An exposed β-strand poses a particular chemical problem for a binder. Its backbone offers hydrogen bonds only to a partner in the right geometry, while the side chains around it, here a mixture of greasy and charged groups, each need a compatible neighbor. The strand in this case belonged to a bacterial GIY-YIG domain-containing protein, and the binder was a nanobody. All structures and binding effects below were computed rather than measured, and the predictions may be mistaken.

Target sequence: MQYYVYMLRSLKDNNLYVGISHNPSIRVTQHNAGKTSSTKSRRPFVLIYKELYPSRIEAREREKYLKSYAGSKEKMQILENIGV

Starting nanobody: QVQLQESGGGLVQAGGSLRLSCAASGRTSSINSMGWFRKAPGKEREFVAAINLVRDKTYYADSVKGRFAFSRDNAKNTVYLQMNSLKPEDTAVYYCVATTAAIGSGYHSSYFDYWGQGTQVTVSS

The predicted pose of the binder on its target:
């Protein structure tokens, strides 16, 4: 089953949030409705990027990389390439 | 809201070359992957080549590696498929495809939201 790694930008603090879902559009709506305690105080969010993988395992490995110190340079490159 | 228009198909002798073009129009700023699929009579749609536009990374099916080259112009609204050393088994309708997702791995036809009308490539022996 395919999964997305997605990136949100908080309009409150301008920082990123990285997650996985098979429907990032629905997931961002859930975040903005306050249904996720770890992001509730940072609302509202906008979806700025999504990457598609054929499995949850591959998406989770990518998510872990992008959340790590080693992945921070690539996150910034992605933001530059999509113009945000 | 994205339209894709292929061109450059035709009839060519085996060993010859063709260059396919695909122009994208509409809301193209959201497109993060583009590529080519092909459909031959009696066969399922087959992945040919694609680019992840965010990572600037190009991927090829094993059957075309070394013979086909994917490229794009500076506007990023047009992609090309240079097809060299053509064989009769390359005969197919070639479809330009696009999607809003940056594809990390795996190139299934269901990943692409937008499809062109297709252009016929016929390779004679």
């Amino acid at each position: 089953m395919q999964y997305y790694v997605y990136m949100l930008r908080s309009l409150k603090d301008n920082n990123l949030y990285v997650g996985i879902s098979h429907n990032p559009s629905i997931r961002v709506t859930q975040h903005n409705a306050g249904k996720t305690s770890s992001t509730k105080s940072r609302r509202p969010f906008v979806l700025i990027y999504k990457e598609l993988y054929p499995s949850r395992i591959e998406a989770r490995e990518r998510e872990k990389y992008l959340k790590s110190y080693a992945g921070s340079k690539e996150k910034m490159q992605i933001l530059e390439n999509i113009g945000v | 809201q994205v339209q894709l228009q292929e061109s450059g198909g035709g009839l060519v002798q085996a060993g010859g070359s063709l260059r396919l073009s695909c122009a994208a129009s509409g809301r193209t700023s959201s497109i993060n992957s583009m590529g080519w699929f092909r459909k031959a009579p009696g066969k399922e749609r087959e992945f040919v080549a694609a680019i992840n536009l965010v990572r600037d990374k190009t991927y090829y099916a094993d059957s075309v590696k070394g013979r086909f080259a994917f490229s794009r112009d500076n506007a990023k609204n047009t992609v090309y498929l240079q097809m060299n050393s053509l064989k009769p088994e390359d005969t197919a309708v070639y479809y330009c495809v696009a999607t809003t997702a940056a594809i990390g791995s795996g190139y299934h036809s269901s990943y692409f939201d937008y499809w062109g009308q297709g252009t016929q490539v016929t390779v004679s022996s």

Residues are numbered sequentially along each chain, without an antibody numbering scheme. In the starting model, the nanobody's CDR3 loop paired with the target strand at K50 and L52, while CDR2 lay against the helical residues E74, I78, N81 and I82. Every substitution was in the nanobody. Each candidate was built on and compared with the reference, the best design up to that point.

## Candidate 1: S105Y

S105 in CDR3 rested against the target's Y53 and hydrogen-bonded to its E58. With tyrosine there, the candidate ranked worse and was dropped. It had no reliable model of the complex, so crowding by the large ring was only a possible explanation.

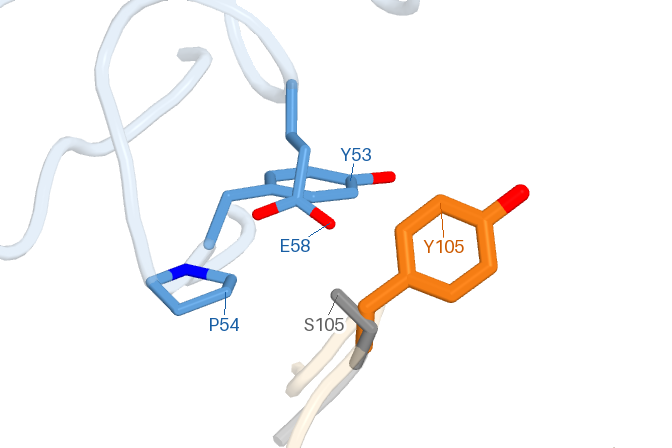
S105Y near the target's Y53, P54 and E58, with the old side chain gray, the new one orange and target residues blue. In every panel, a dashed line is a polar contact in that particular model; the text follows the consensus of the predictions, so the two can differ.

## Candidate 2: T100D/G104A/H108G

In CDR3, T100 grazed the target's K50, G104 made a backbone hydrogen bond with its L52, and H108 had no lasting contact. Together the substitutions were predicted to diminish binding, and none was kept. The nanobody could not be placed with confidence. Removing one glycine and adding another might have changed the loop's shape, but no single substitution could be blamed.

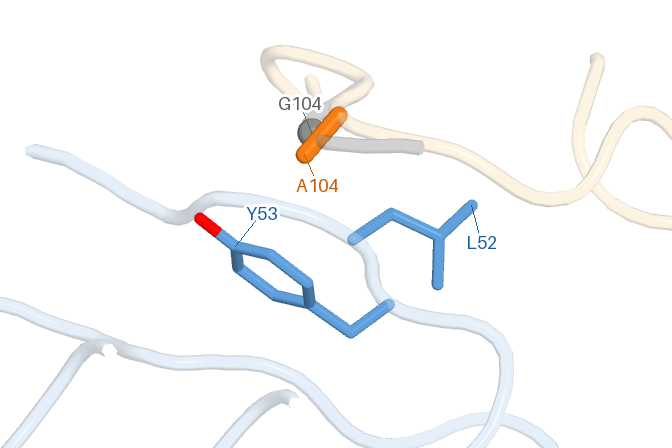
G104A beside the target's L52 and Y53.

## Candidate 3: Y111F

Y111 in CDR3 lay against the target's Q2 and L52. Removing its hydroxyl left the ranking about the same, and the reference stood. Phenylalanine kept both contacts and added the target's P54, while the nanobody's A102 lost its backbone hydrogen bond with K50. The ring, more than the hydroxyl, seemed to be what this patch used.

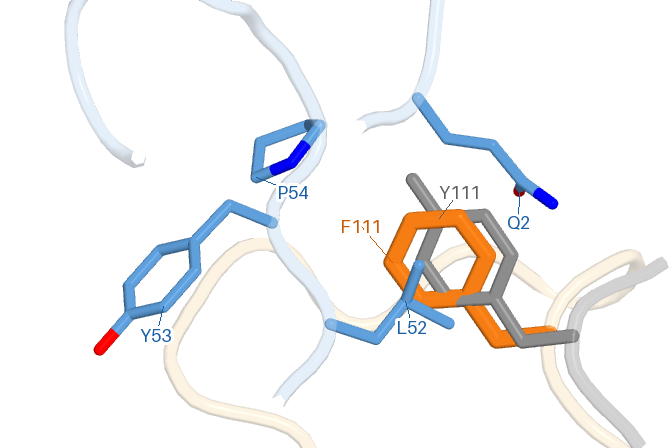
Y111F among the target's Q2, L52, Y53 and P54.

## Candidate 4: G104S

This substitution added a small polar side chain to the glycine whose backbone paired with the target's L52. The candidate was predicted to bind better and became the reference. The contacts did not explain why: S104 had no steady partner, and S105 lost its hydrogen bond to the target's E58, although A101 gained contact with its Y4. Serine may have restricted the loop's flexibility in a useful way.

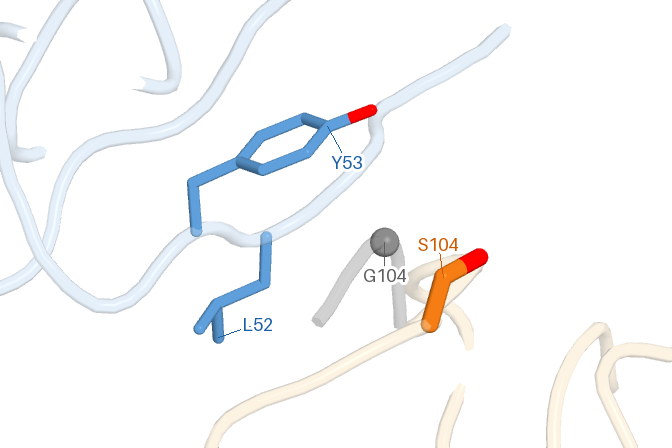
G104S next to the target's L52 and Y53.

## Candidate 5: A102V/Y111T

A102 in CDR3 touched the target's Y49 and made backbone hydrogen bonds with K50 and L52, while Y111 covered Q2 and L52. The pair ranked far worse and was discarded. No dependable binding geometry emerged. A branched valine could have crowded the paired backbones, and threonine lacked the ring's broad surface; either or both might have been responsible.

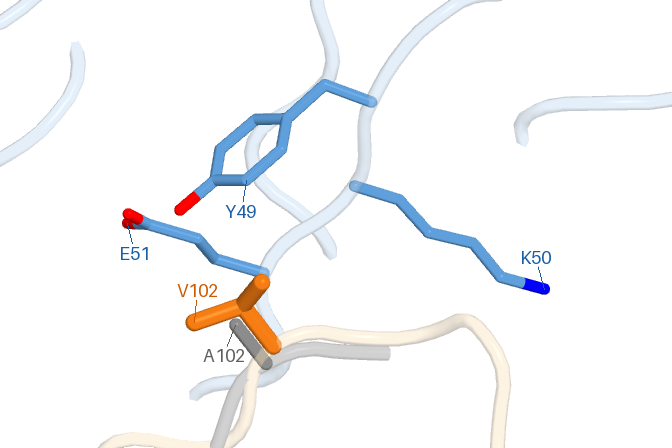
A102V at the target's Y49, K50 and E51.

## Candidate 6: A101I/A102Y

Both CDR3 alanines were enlarged. A101 had lain against the target's Y4 and K50, and A102 had touched Y49 while pairing with the strand. Binding was predicted to diminish greatly, so both alanines stayed. The complex could not be modelled reliably. Backbone pairing requires a close approach, which these bulky side chains plausibly prevented.

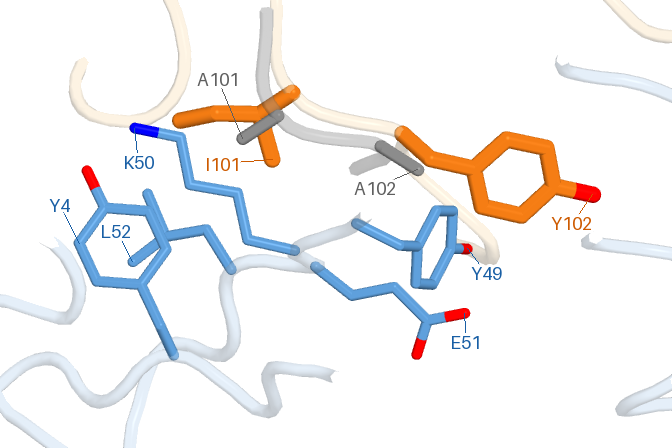
A101I and A102Y with the target's Y4, Y49, K50, E51 and L52.

## Candidate 7: R55H/T100D/Y111W

R55 in CDR2 formed a salt bridge with the target's E74 but also sat near the like charge of its R62. T100 only brushed K50, and Y111 lay on Q2 and L52. This combination was predicted to boost binding, and all three substitutions were carried forward.

H55 gave up the salt bridge, escaped the repulsion and settled against E74 and I78. D100 formed a salt bridge with K50. W111 spread over Q2, L52, Y53 and P54 and hydrogen-bonded to Q2, while the nanobody's I103 gained contact with L52. Better charge matching and broader packing could both have helped. T100D had also appeared in candidate 2, a reminder that a substitution cannot be judged from one combination.

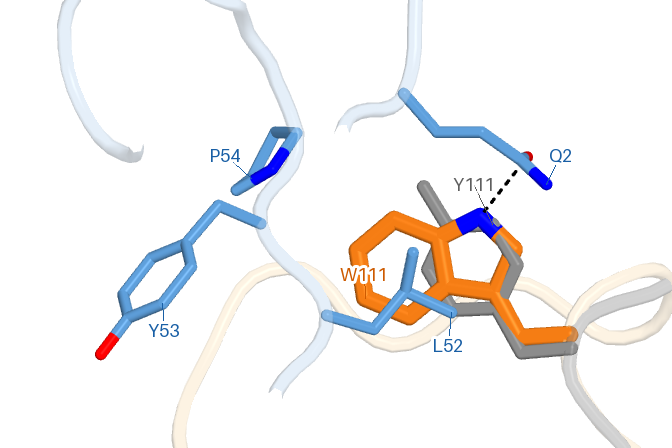
Y111W against the target's Q2, L52, Y53 and P54.

## Candidate 8: S30I/H108Y/S109E

None of these residues, S30 in CDR1 or H108 and S109 in CDR3, had a steady target contact. The candidate ranked better and replaced the reference.

Y108 now rested on the target's P54, a common pairing of aromatic ring and proline, while I30 and E109 found no partner. The nanobody's S104 hydrogen-bonded to the L52 backbone through both its own backbone and its hydroxyl, and A101 also reached L52. Meanwhile V54 lost contact with the target's I78, I103 lost L52, and W111 lost its hydrogen bond to Q2. The new ring contact and fuller strand pairing may have outweighed those losses, though the credit could not be divided.

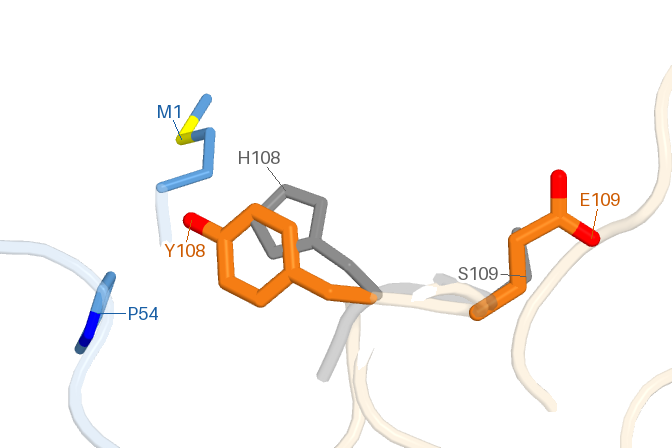
H108Y and S109E near the target's M1 and P54.

## Candidate 9: N32K/Y107E

N32 in CDR1 barely reached the target's I82, and Y107 in CDR3 made no persistent contact. With both replaced, the nanobody was predicted to bind better, and this became the reference. K32 lay against I82, as the hydrocarbon stem of a lysine can, while E107 had no steady partner. That packing was a plausible contribution, but an indirect effect of E107 remained possible.

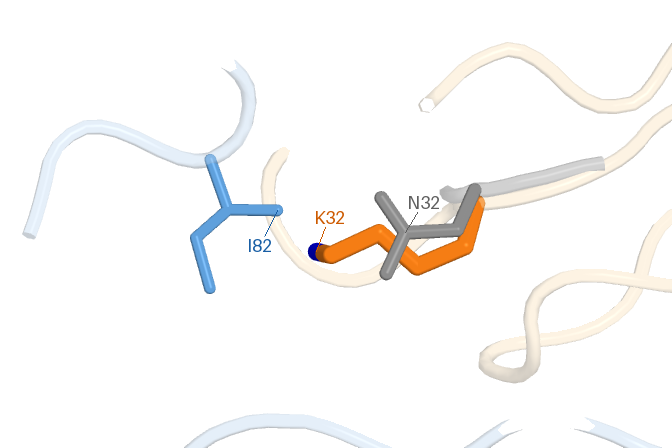
N32K beside the target's I82.

## Candidate 10: K32Y

The lysine lying on the target's I82 was exchanged for an aromatic residue. Predicted binding was essentially unchanged, and lysine was retained. Y32 touched the target's Y49 as well as I82. The position apparently accepted either a long chain or a ring, and an extra contact did not guarantee a better ranking.

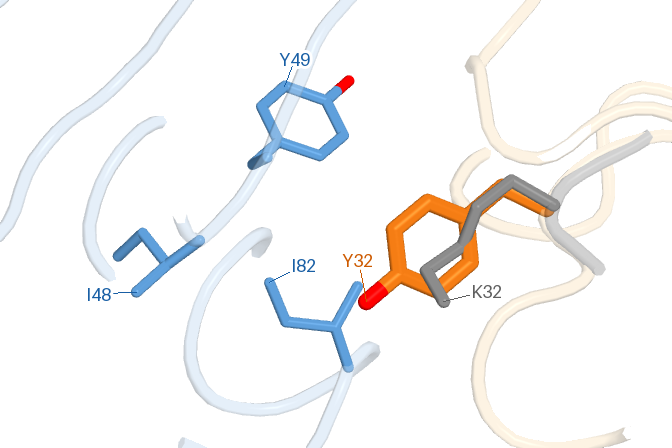
K32Y with the target's I48, Y49 and I82.

## Candidate 11: V54L/S104I

V54 in CDR2 sat against the target's Y49 and I82, with a backbone hydrogen bond to N81. S104 touched Y53 and hydrogen-bonded to the L52 backbone. The candidate was predicted to bind far worse and was set aside.

L54 and I104 kept the packing contacts, but their hydrogen bonds were gone. K32 also lost the target's I82, although H55 gained a hydrogen bond to N81. Isoleucine has no hydroxyl, and the added bulk at either position may have pushed the backbone away from its partner.

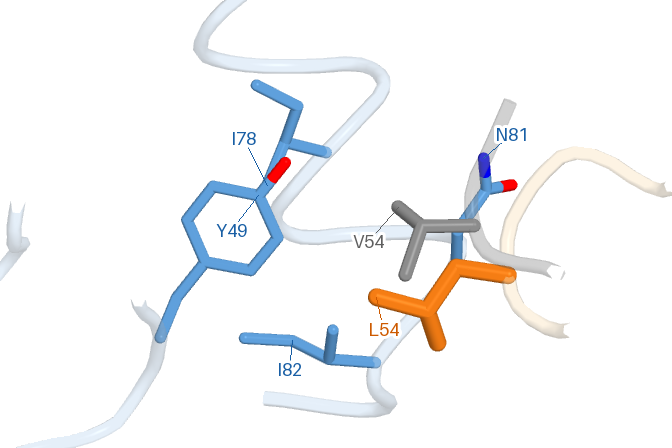
V54L among the target's Y49, I78, N81 and I82.

## Candidate 12: K32R/S110D

K32 lay on the target's I82, while S110 in CDR3 skimmed its Q2. These substitutions were predicted to boost binding, and both entered the reference. R32 and D110 made the same contacts as their predecessors, and V54 regained the target's I78. A slightly different seating against the helix might have helped, but the contacts offered little explanation.

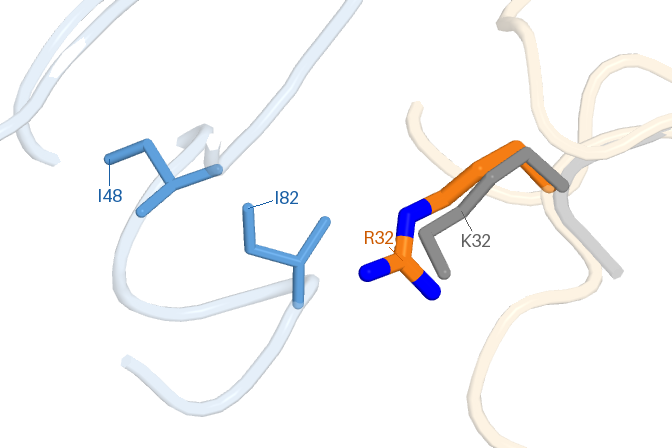
K32R near the target's I48 and I82.

## Candidate 13: R32P/D100M/Y108W

R32 touched the target's I82, D100 formed the salt bridge with K50, and Y108 covered P54. Replacing all three gave a candidate that ranked far worse and was not kept. Its placement on the target was uncertain. Methionine could not preserve the salt bridge, proline might have distorted CDR1, and tryptophan needed more room, but these effects could not be separated.

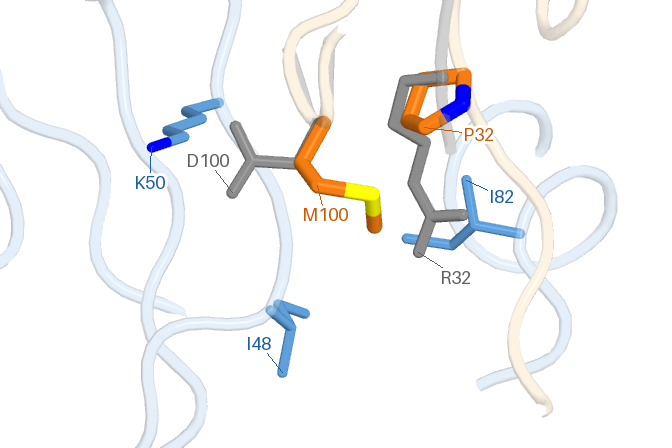
D100M and R32P laid onto the reference's pose, with the target's I48, K50 and I82.

## Candidate 14: V54L/A101P

V54 nestled among the target's Y49, I78 and I82 and hydrogen-bonded to N81, while A101 touched K50 and L52. The pair was predicted to diminish binding severely, leaving the reference in place. No trustworthy complex was obtained. Proline restricts the backbone and may have upset the neighboring strand pairing. V54L was also shared with candidate 11, which made it suspect, although it was never tested alone.

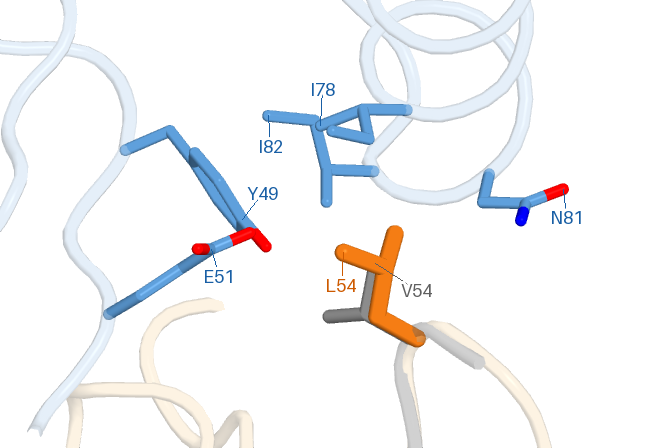
V54L laid onto the reference's pose, with the target's Y49, E51, I78, N81 and I82.

## Candidate 15: T99L/A101S/S104N

In CDR3, T99 grazed the target's L52, A101 lay on K50 and L52, and S104 hydrogen-bonded to L52 while touching Y53. This candidate was predicted to bind much worse and was dropped. L99 still only grazed L52, and S101 kept only K50. N104 touched Y53 but made no hydrogen bond to L52. As with isoleucine, a larger residue at 104 accompanied the loss of strand pairing, suggesting that polarity could not substitute for fit.

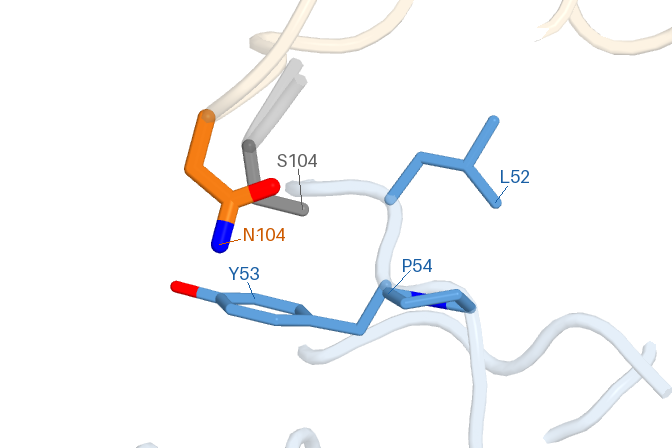
S104N beside the target's L52, Y53 and P54.

## Candidate 16: D100V/Y108R

D100 paired with the charge of the target's K50, and Y108 rested on its P54. The double substitution ranked far worse, so both residues were retained. The nanobody shifted on the target: V100 only brushed K50, R108 barely reached Q2 and P54, and W111 lost Q2. Removing the salt bridge and the ring contact together probably left CDR3 poorly anchored.

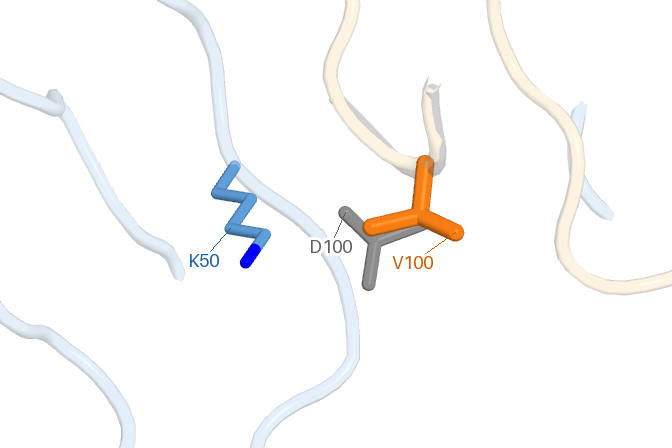
D100V facing the target's K50.

## Candidate 17: W111Y

W111 covered the target's Q2, L52, Y53 and P54. Restoring the original tyrosine was predicted to diminish binding, and tryptophan stayed. Y111 reached only Q2 and L52. Because this substitution was made alone, it supported a contribution from tryptophan itself, most likely through its larger ring surface.

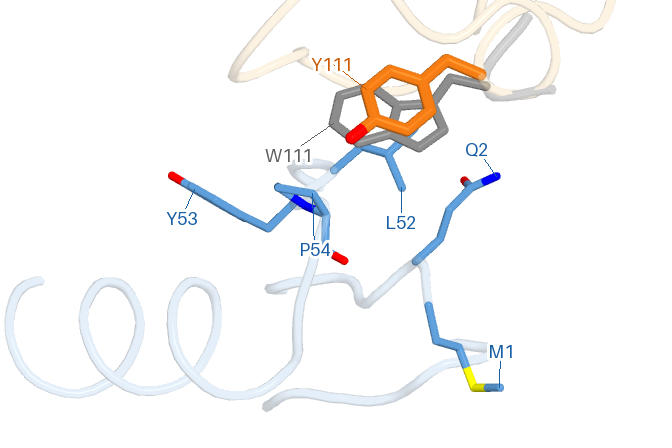
W111Y with the target's M1, Q2, L52, Y53 and P54.

## The final design and its site

The best design was candidate 12, which ranked far better than the start and had a confidently modelled interface. It carried S30I/N32R/R55H/T100D/G104S/Y107E/H108Y/S109E/S110D/Y111W.

Final nanobody: QVQLQESGGGLVQAGGSLRLSCAASGRTSIIRSMGWFRKAPGKEREFVAAINLVHDKTYYADSVKGRFAFSRDNAKNTVYLQMNSLKPEDTAVYYCVATDAAISSGEYEDWFDYWGQGTQVTVSS

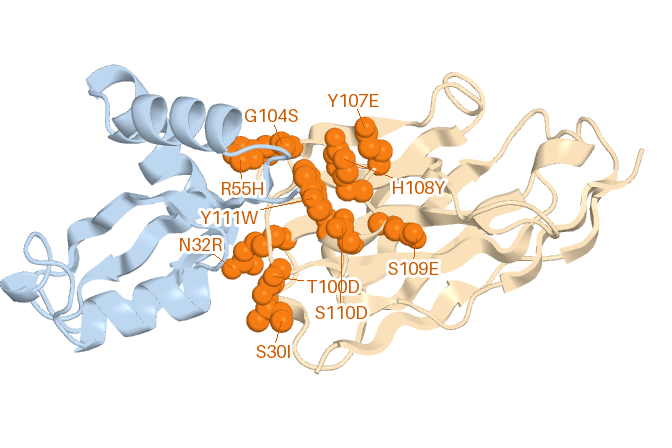
The final complex, with the target pale blue, the nanobody pale orange and side chains that differ from the start as orange spheres.

The predictions favored a binder that paired closely with the target strand at K50 and L52, using small residues: alanine at binder positions 101 and 102, and serine at 104, whose hydroxyl could also reach the L52 backbone. Around that core, they favored aspartate at 100 opposite K50, tyrosine at 108 on P54, and tryptophan at 111 across Q2, L52, Y53 and P54. On the helix side, the favored design had a compact valine at 54 against the target's Y49, I78 and I82, and a long side chain at 32 on I82.

The predictions argued against bulk or proline in the pairing segment of CDR3, tyrosine at 105, leucine at 54, loss of the charge at 100, and a smaller ring at 111. Only the preferences at 105 and 111, and serine over glycine at 104, rested on single substitutions; the others were inferred from combinations.